The target, thermostable carboxypeptidase 1 from Pseudomonadota (possibly one domain of it): MTENTPYQQLTRTFQRLSRFSHLAAIAGWDMFAMMPPGGSVARGEALAELGVLQHQILTDKKVGQWLQEARQQDLNDVEQANLREMQRQYDQAALLPESLVEAKSLAGSRCEHAWRSQRPANDWTGFADNLREVVRLSRQEAQIRRRCQGRLTLRRAAGYFRTGYDQRAAGQPVRRSQIVATFPA

The starting minibinder: MSFDSSEDSRLASYFALEKIFSRIDYSEITDSDFESLIDYFSAKGEDDVVPILRRIYRYYRFKRRIERR

Structure prediction before any mutation:
């Protein structure tokens, strides 16, 4: 067990990322469901920093090199599927600058935390401005992904989403719970 | 409406906004208050976001009524 193949290095890296994602999910649930107001701004900033760290790990030059090298390995079907998913995640993350990753996470946290005071104060202007910032940053992300993934991917997605039943993001479908949870007026 | 750019942007906006709304407490938003939010987006020229917000709010209004029981 002294040899670290490119695939083994990737597995270790993605397991580390998975653990950070799990921690972030736990912290997000605690902030929403159980944490009283007052501590949530600092936690939102910490989650933003964790998101930047995860982005840095995933987009490290070594990960790109290992992805390239692992294609030359004799991998079984499961390992090949994992490698394809690792490549997909790397490609999507590498398109985004760290500053956008951080800003989007902070903007989301700001919406969630500021709502607690904006609701009783009837500050709909403030809430709307916070939501507009999230939308602005999400559009920037989509714009970057479209430019780099090419018009062909966008044309496929546009044809697929011509009707309301095709509310999937380019690439992997969104979780069905978000779409199924929406009900008609 | 432009389908090339606004479709990708609309999808990205939907998932970002739905995530926010799943994590905030809607319990005291009135229909009138929500319409004020919609008016802000319309006034800023964000008309493509309005249907997204209405769809999200309809779900949480329904969920809120059920959970009051």
């Amino acid at each position: 067990m002294t040899e670290n193949t490119p695939y083994q290095q990737l597995t270790r890296t993605f397991q580390r990322l998975s653990r950070f994602s799990h921690l972030a999910a736990i912290a997000g649930w605690d902030m929403f469901a159980m944490m009283p107001p007052g501590g949530s701004v600092a936690r939102g900033e910490a989650l933003a920093e964790l998101g930047v760290l995860q982005h840095q790990i995933l987009t490290d030059k070594k990960v790109g090199q290992w992805l390239q090298e692992a294609r030359q390995q004799d991998l079984n079907d499961v390992e090949q599927a994992n490698l394809r998913e690792m490549q997909r995640q790397y490609d999507q993350a590498a398109l985004l600058p760290e500053s956008l990753v951080e800003a989007k996470s902070l903007a989301g946290s700001r919406c969630e935390h500021a709502w607690r005071s904006q609701r009783p104060a009837n500050d709909w202007t403030g809430f709307a401005d916070n939501l507009r910032e999230v939308v602005r940053l999400s559009r920037q992300e989509a714009q970057i992904r479209r430019r780099c993934q090419g018009r062909l991917t966008l044309r496929r997605a546009a044809g697929y989403f011509r009707t309301g039943y095709d509310q999937r993001a380019a690439g992997q479908p969104v979780r069905r719970s978000q779409i199924v949870a929406t009900f008609p007026a | 409406m432009s389908f090339d750019s606004s479709e990708d942007s609309r999808l990205a906006s939907y998932f970002a906004l739905e995530k926010i709304f799943s994590r905030i407490d809607y319990s005291e938003i009135t229909d009138s208050d929500f319409e004020s939010l919609i008016d802000y987006f319309s006034a800023k020229g964000e008309d493509d976001v309005v249907p997204i917000l209405r769809r999200i709010y309809r779900y949480y209004r329904f969920k809120r009524r059920i959970e009051r029981r």

The site lies mainly on target helices between Lys104 and Arg146. It offers nonpolar side chains such as Trp115, Trp124, Phe127, Leu131 and Val135, alongside charged ones such as Glu112, Asp129, Arg132 and Arg139. The binder has three helices and 69 residues, so any higher residue number belongs to the target.

All structures here are predictions, and every verdict on binding is computed from them, not measured. Each design is built from and compared with the best so far, called the working design.

Q: What does F41Y, in the binder's second helix, do?

A: Its predicted effect is negative. Phe41 rests against target Ala128, Leu131 and Arg132. Tyrosine hydrogen bonds to the target backbone and stays against Arg132, but gives up the other packing. The binder also shifts, bringing its Lys44 near the like-charged Arg132. The new bonding probably cannot repay these costs.

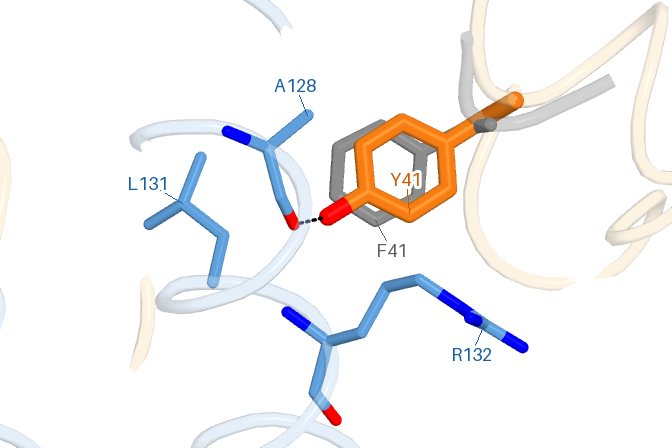
F41Y beside target Ala128, Leu131 and Arg132, with the old side chain gray, the new one orange and target residues blue. Throughout, dashed lines are the polar contacts of just the one model drawn; the discussion ignores those that don't recur across predictions.

Q: How does I24N, in the loop after the first helix, fare?

A: The predicted effect is strongly negative. Ile24 lies against target Glu112, Trp115 and Phe127, whereas the asparagine design cannot be placed on the target with confidence. A polar amide is likely a poor substitute for hydrocarbon beside these aromatic rings.

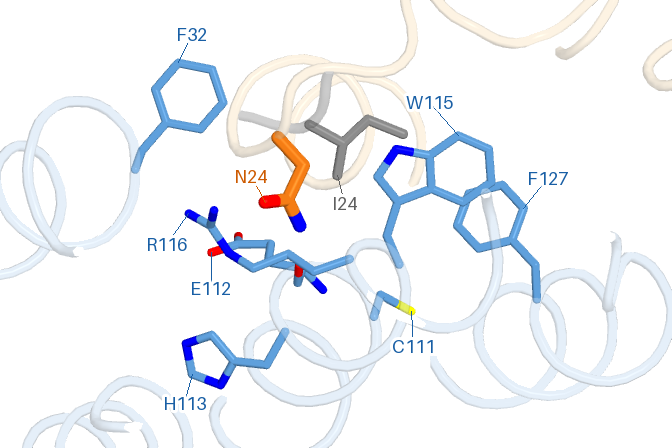
I24N laid onto the earlier pose, near target Glu112, Trp115 and Phe127.

Q: What comes of Y40D, in the second helix?

A: Here the predicted effect is positive. Tyr40 leans on target Thr125 and Ala128. Aspartate keeps the Ala128 contact, hydrogen bonds to Thr125 and forms a salt bridge with Arg132, which appears to outweigh having negative Asp129 nearby. As the binder shifts, its Ser9 and Ser13 gain hydrogen bonds to Arg139, while its Glu46 loses a salt bridge there. Y40D enters the working design.

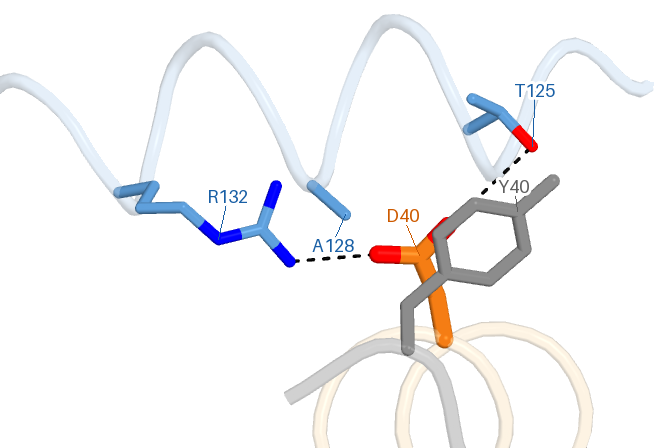
Y40D with target Thr125, Ala128 and Arg132.

Q: What happens with D4M, D8T, R23L and D25V, in and around the first helix?

A: Together they have a negative predicted effect. Asp4 only grazes target Arg146, but Asp8 forms a salt bridge with it, and the backbone of Asp25 hydrogen bonds to Trp115. None of their replacements holds a steady contact. Leu23 lies against Glu112 and Trp115 without arginine's salt bridge, and the binder sits differently. Lost polar pairings may matter, but no single mutation can be blamed.

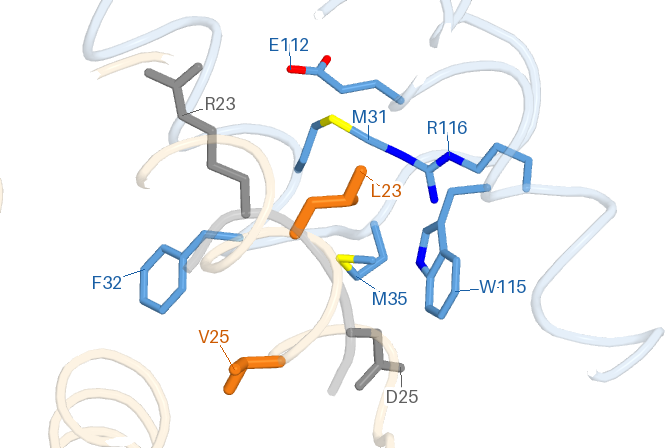
R23L and D25V near target Glu112, Trp115 and Arg116.

Q: And D4P alone, in the binder's opening loop?

A: The predicted effect is neutral. Asp4 hardly reaches target Arg146, and proline makes no lasting contact, so there seems to be little to lose. The working design stays as it is.

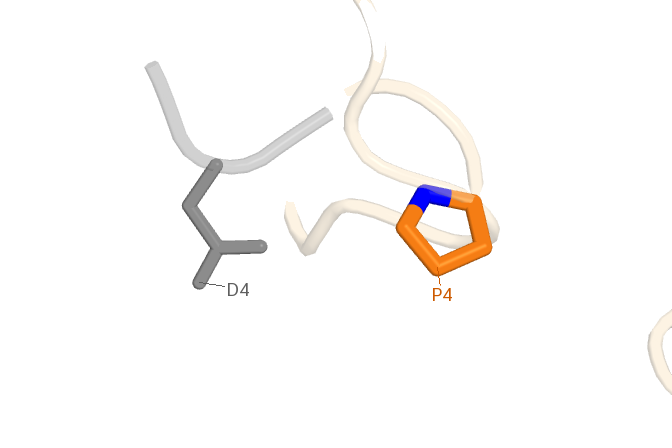
D4P, with no target residue close enough to draw.

Q: What follows from F3E, S5M, S9E and S36H?

A: The combination's predicted effect is positive. In the first helix, Ser9 offers a hydrogen bond to target Arg139; glutamate forms salt bridges with Arg139 and Arg146 and hydrogen bonds to Gln143. Met5 settles against Arg139, where serine only brushed Arg146. Position 3 stays peripheral, and His36 lies on Trp124 as serine did.

The binder shifts, bringing its Val49 onto Val135, while its Ser13 and Asp48 lose their bonds to Arg139 and its Phe41 leaves Leu131. An acid between arginines is an appealing explanation, though Glu9 is never tested alone. All four mutations are carried forward.

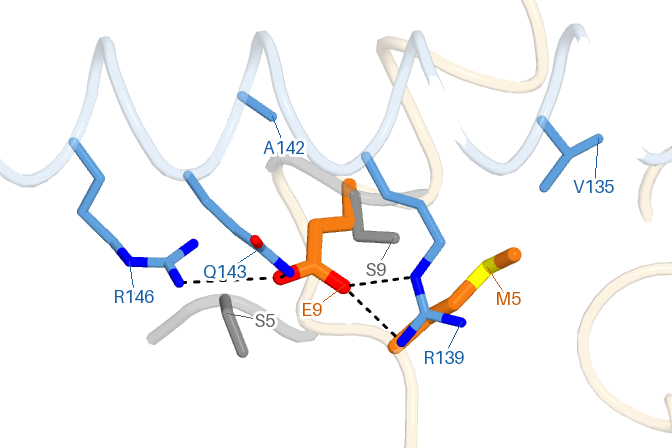
S9E and S5M with target Arg139, Gln143 and Arg146.

Q: How do F21Q, R23Y, Y26F and E67R work out?

A: Their predicted effect is strongly negative. In the first helix, Phe21 covers target Phe127 and Leu131, while glutamine finds no steady partner. Tyr23 touches Glu112 without the salt bridge, Phe26 newly reaches Phe127, and position 67 remains out of contact. The binder moves, and its Met5 and Glu9 no longer pack against Arg139. Losing Phe21 from the nonpolar patch is a plausible cause, but is not isolated.

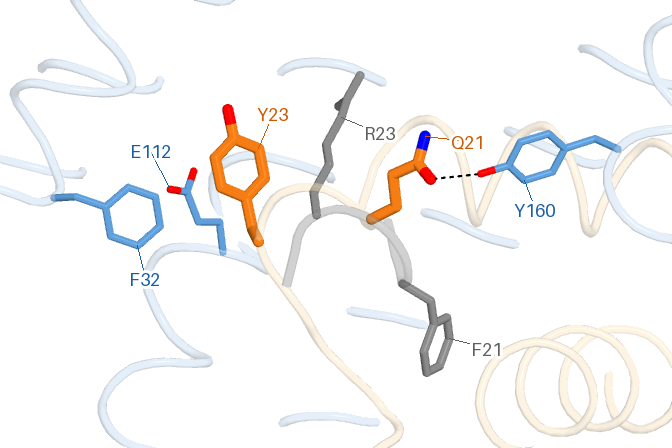
R23Y and F21Q with target Phe32, Glu112 and Tyr160.

Q: What about S13Y, in the first helix?

A: A large negative effect is predicted. Ser13 sits against target Val135. Tyrosine adds contact with Ser138 and Arg139, including a hydrogen bond, yet the binder shifts: its Met5 leaves Arg139, its Ser6 loses a hydrogen bond to Arg146, and its Asp8 stops packing there. The ring may be too bulky to let this end of the binder lie close.

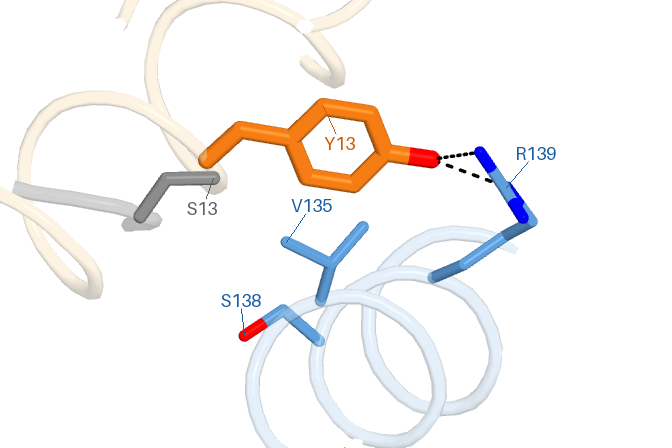
S13Y with target Val135, Ser138 and Arg139.

Q: What does reversing a charge with R23D do?

A: The predicted effect is essentially neutral. Arg23, late in the first helix, forms a salt bridge with target Glu112. Aspartate still touches Glu112, now like charge against like, and a shift returns binder Phe41 to Leu131. The salt bridge appears dispensable, though the regained packing may offset its loss. The working design keeps Arg23.

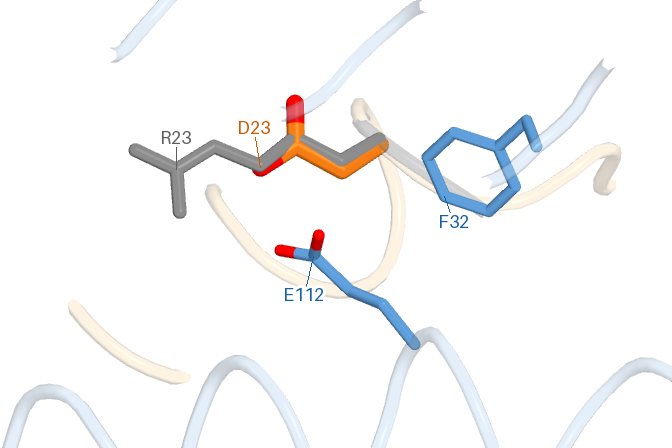
R23D with target Phe32 and Glu112.

Q: How does S13K compare?

A: It has a negative predicted effect. Lysine keeps serine's contact with target Val135 but brings positive charge close to Arg139. Binder Asp48 regains its salt bridge to that arginine, yet Met5, Ser6 and Asp8 lose the same contacts as with tyrosine. Since uncharged tyrosine also does poorly, size is the likelier shared problem.

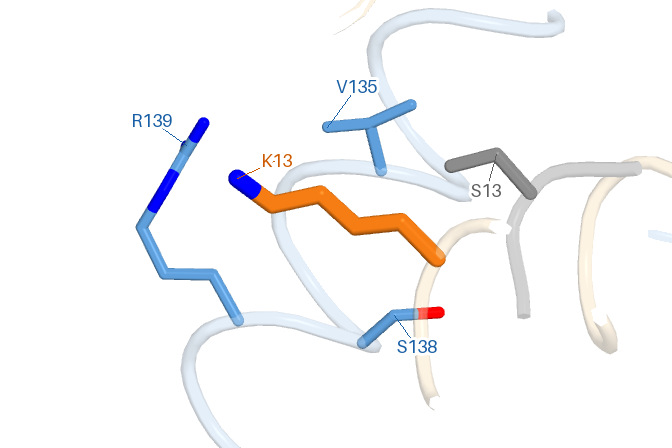
S13K with target Val135, Ser138 and Arg139.

Q: What is the result of L17H, midway along the first helix?

A: The predicted effect is negative, and by a wide margin. Leu17 nestles against target Leu131 and Val135, whereas histidine holds no steady contact. The binder shifts, and its Met5, Ser6 and Asp8 again lose contacts. A polar ring presumably fits this greasy surface poorly.

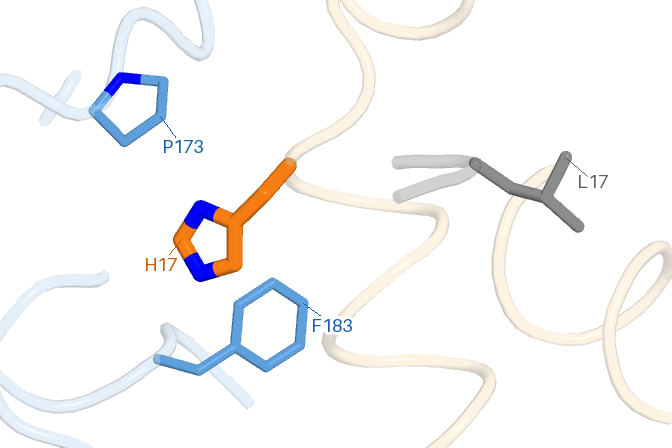
L17H with target Pro173 and Phe183.

Q: What happens when R23K, I24N, V49P and Y59F are combined?

A: The prediction is a strongly negative effect. In the working design, Arg23 pairs with target Glu112, Ile24 meets Glu112 and Trp115, and third-helix Val49 and Tyr59 touch target Val135 and Met31, respectively. The new design has no reliable placement. I24N did this alone earlier and may suffice, although proline could also disturb the third helix.

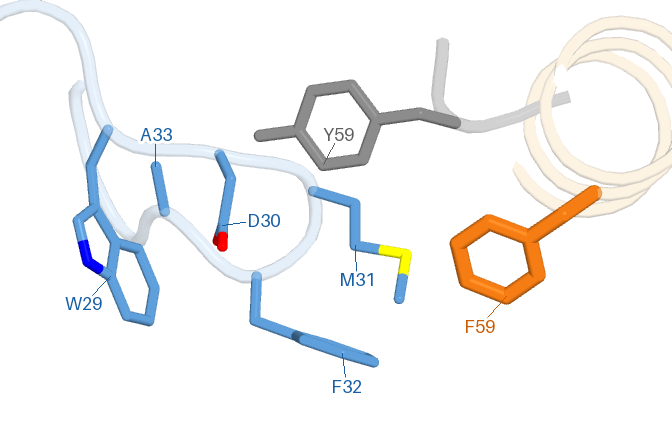
Y59F laid onto the earlier pose, near target Trp29, Met31 and Phe32.

Q: What does E28D, in the loop between the first two helices, change?

A: Its predicted effect is about neutral. Both residues hydrogen bond to target Arg119 through their backbone. Aspartate adds a salt bridge, and a shift brings binder Ile24 onto Phe127. These contacts do not explain the lack of gain, and Glu28 stays.

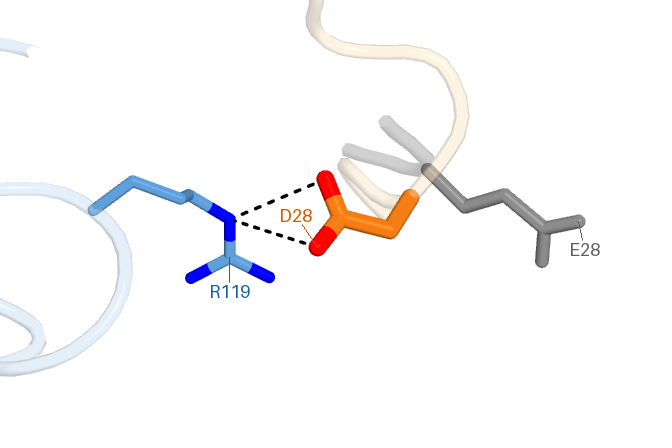
E28D with target Arg119.

Q: How do A16W, L17F, I20Y and D40N fare?

A: For this set, the predicted effect is strongly negative. Ala16 only skims the target, Leu17 covers Leu131 and Val135, and Ile20 fits against Gly108, Cys111, Leu131 and Val134. After mutation, no dependable bound arrangement emerges. Large rings may overcrowd this face of the first helix, while asparagine lacks the charge that pairs Asp40 with Arg132; the causes cannot be separated.

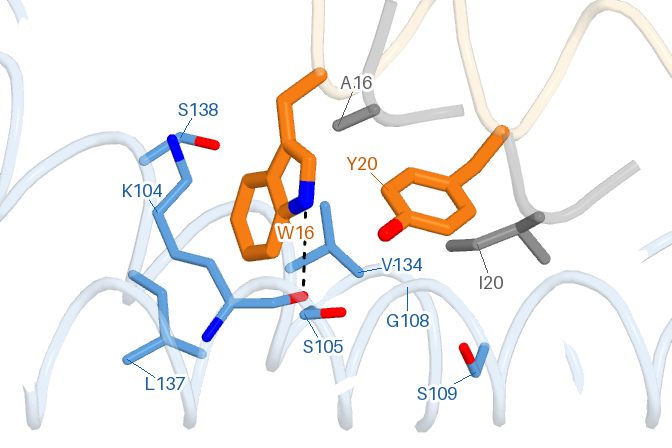
I20Y and A16W near target Lys104, Gly108, Val134 and Ser138.

Q: What do F21L, D40E, E46A and F62V bring?

A: Their joint predicted effect is negative. Leu21 keeps phenylalanine's contact with target Phe127 but misses Leu131. Glu40 reaches Trp124 and Thr125 but lacks aspartate's salt bridge to Arg132, and Ala46 gives up the loop glutamate's bridge to the same arginine. Position 62 makes no steady contact either way, and the binder shifts. Leaving Arg132 without these partners may contribute, though the mutations share the result.

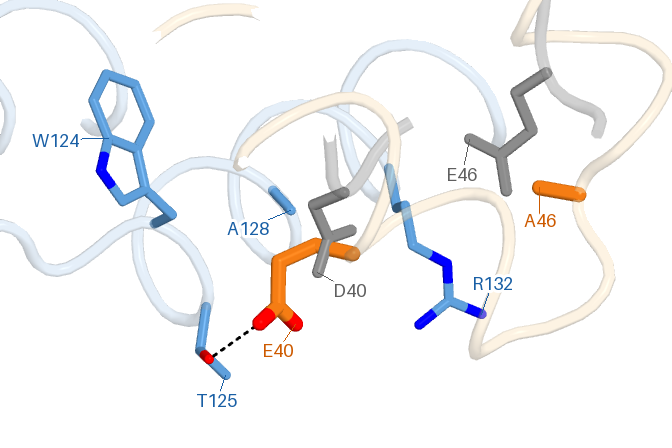
D40E and E46A with target Trp124, Thr125, Ala128 and Arg132.

The best design overall carries F3E, S5M, S9E, S36H and Y40D. Its interface is modelled with confidence, and it is predicted to bind far better than the start.

Its sequence: MSEDMSEDERLASYFALEKIFSRIDYSEITDSDFEHLIDDFSAKGEDDVVPILRRIYRYYRFKRRIERR

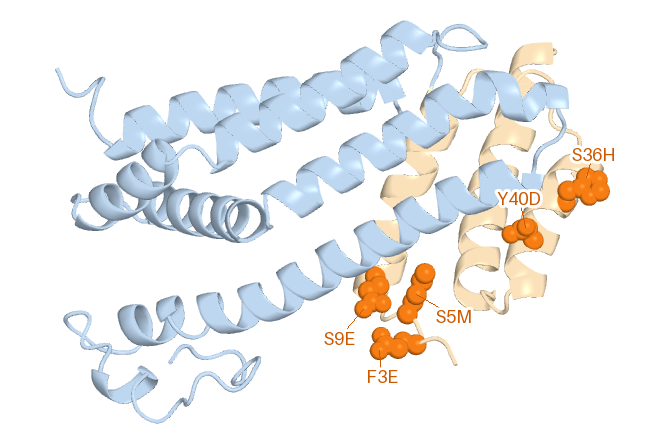
The final complex, with the target pale blue, the binder pale orange and side chains that differ from the start as orange spheres.

Against this target, the predictions favor a nonpolar center with acids around it. Binder Leu17, Ile20, Phe21, Ile24, Ile29 and Leu37 cover the surface formed by target Trp115, Trp124, Phe127, Leu131 and Val135. Single mutations give the clearest support for keeping hydrophobic side chains at 17 and 24, a small residue at 13, and phenylalanine over tyrosine at 41.

Around that center, the predictions favor aspartate at 40, which joins Glu46 at target Arg132. Binder Asp8 and Glu9 supply acids for the Arg139 and Arg146 region, with Met5 alongside, though their support comes only from grouped mutations. Positions 4, 23 and 28 tolerate the single changes tried. The models argue against polar residues in the nonpolar center, bulk at 13, and added hydrogen bonds that come at the expense of existing packing.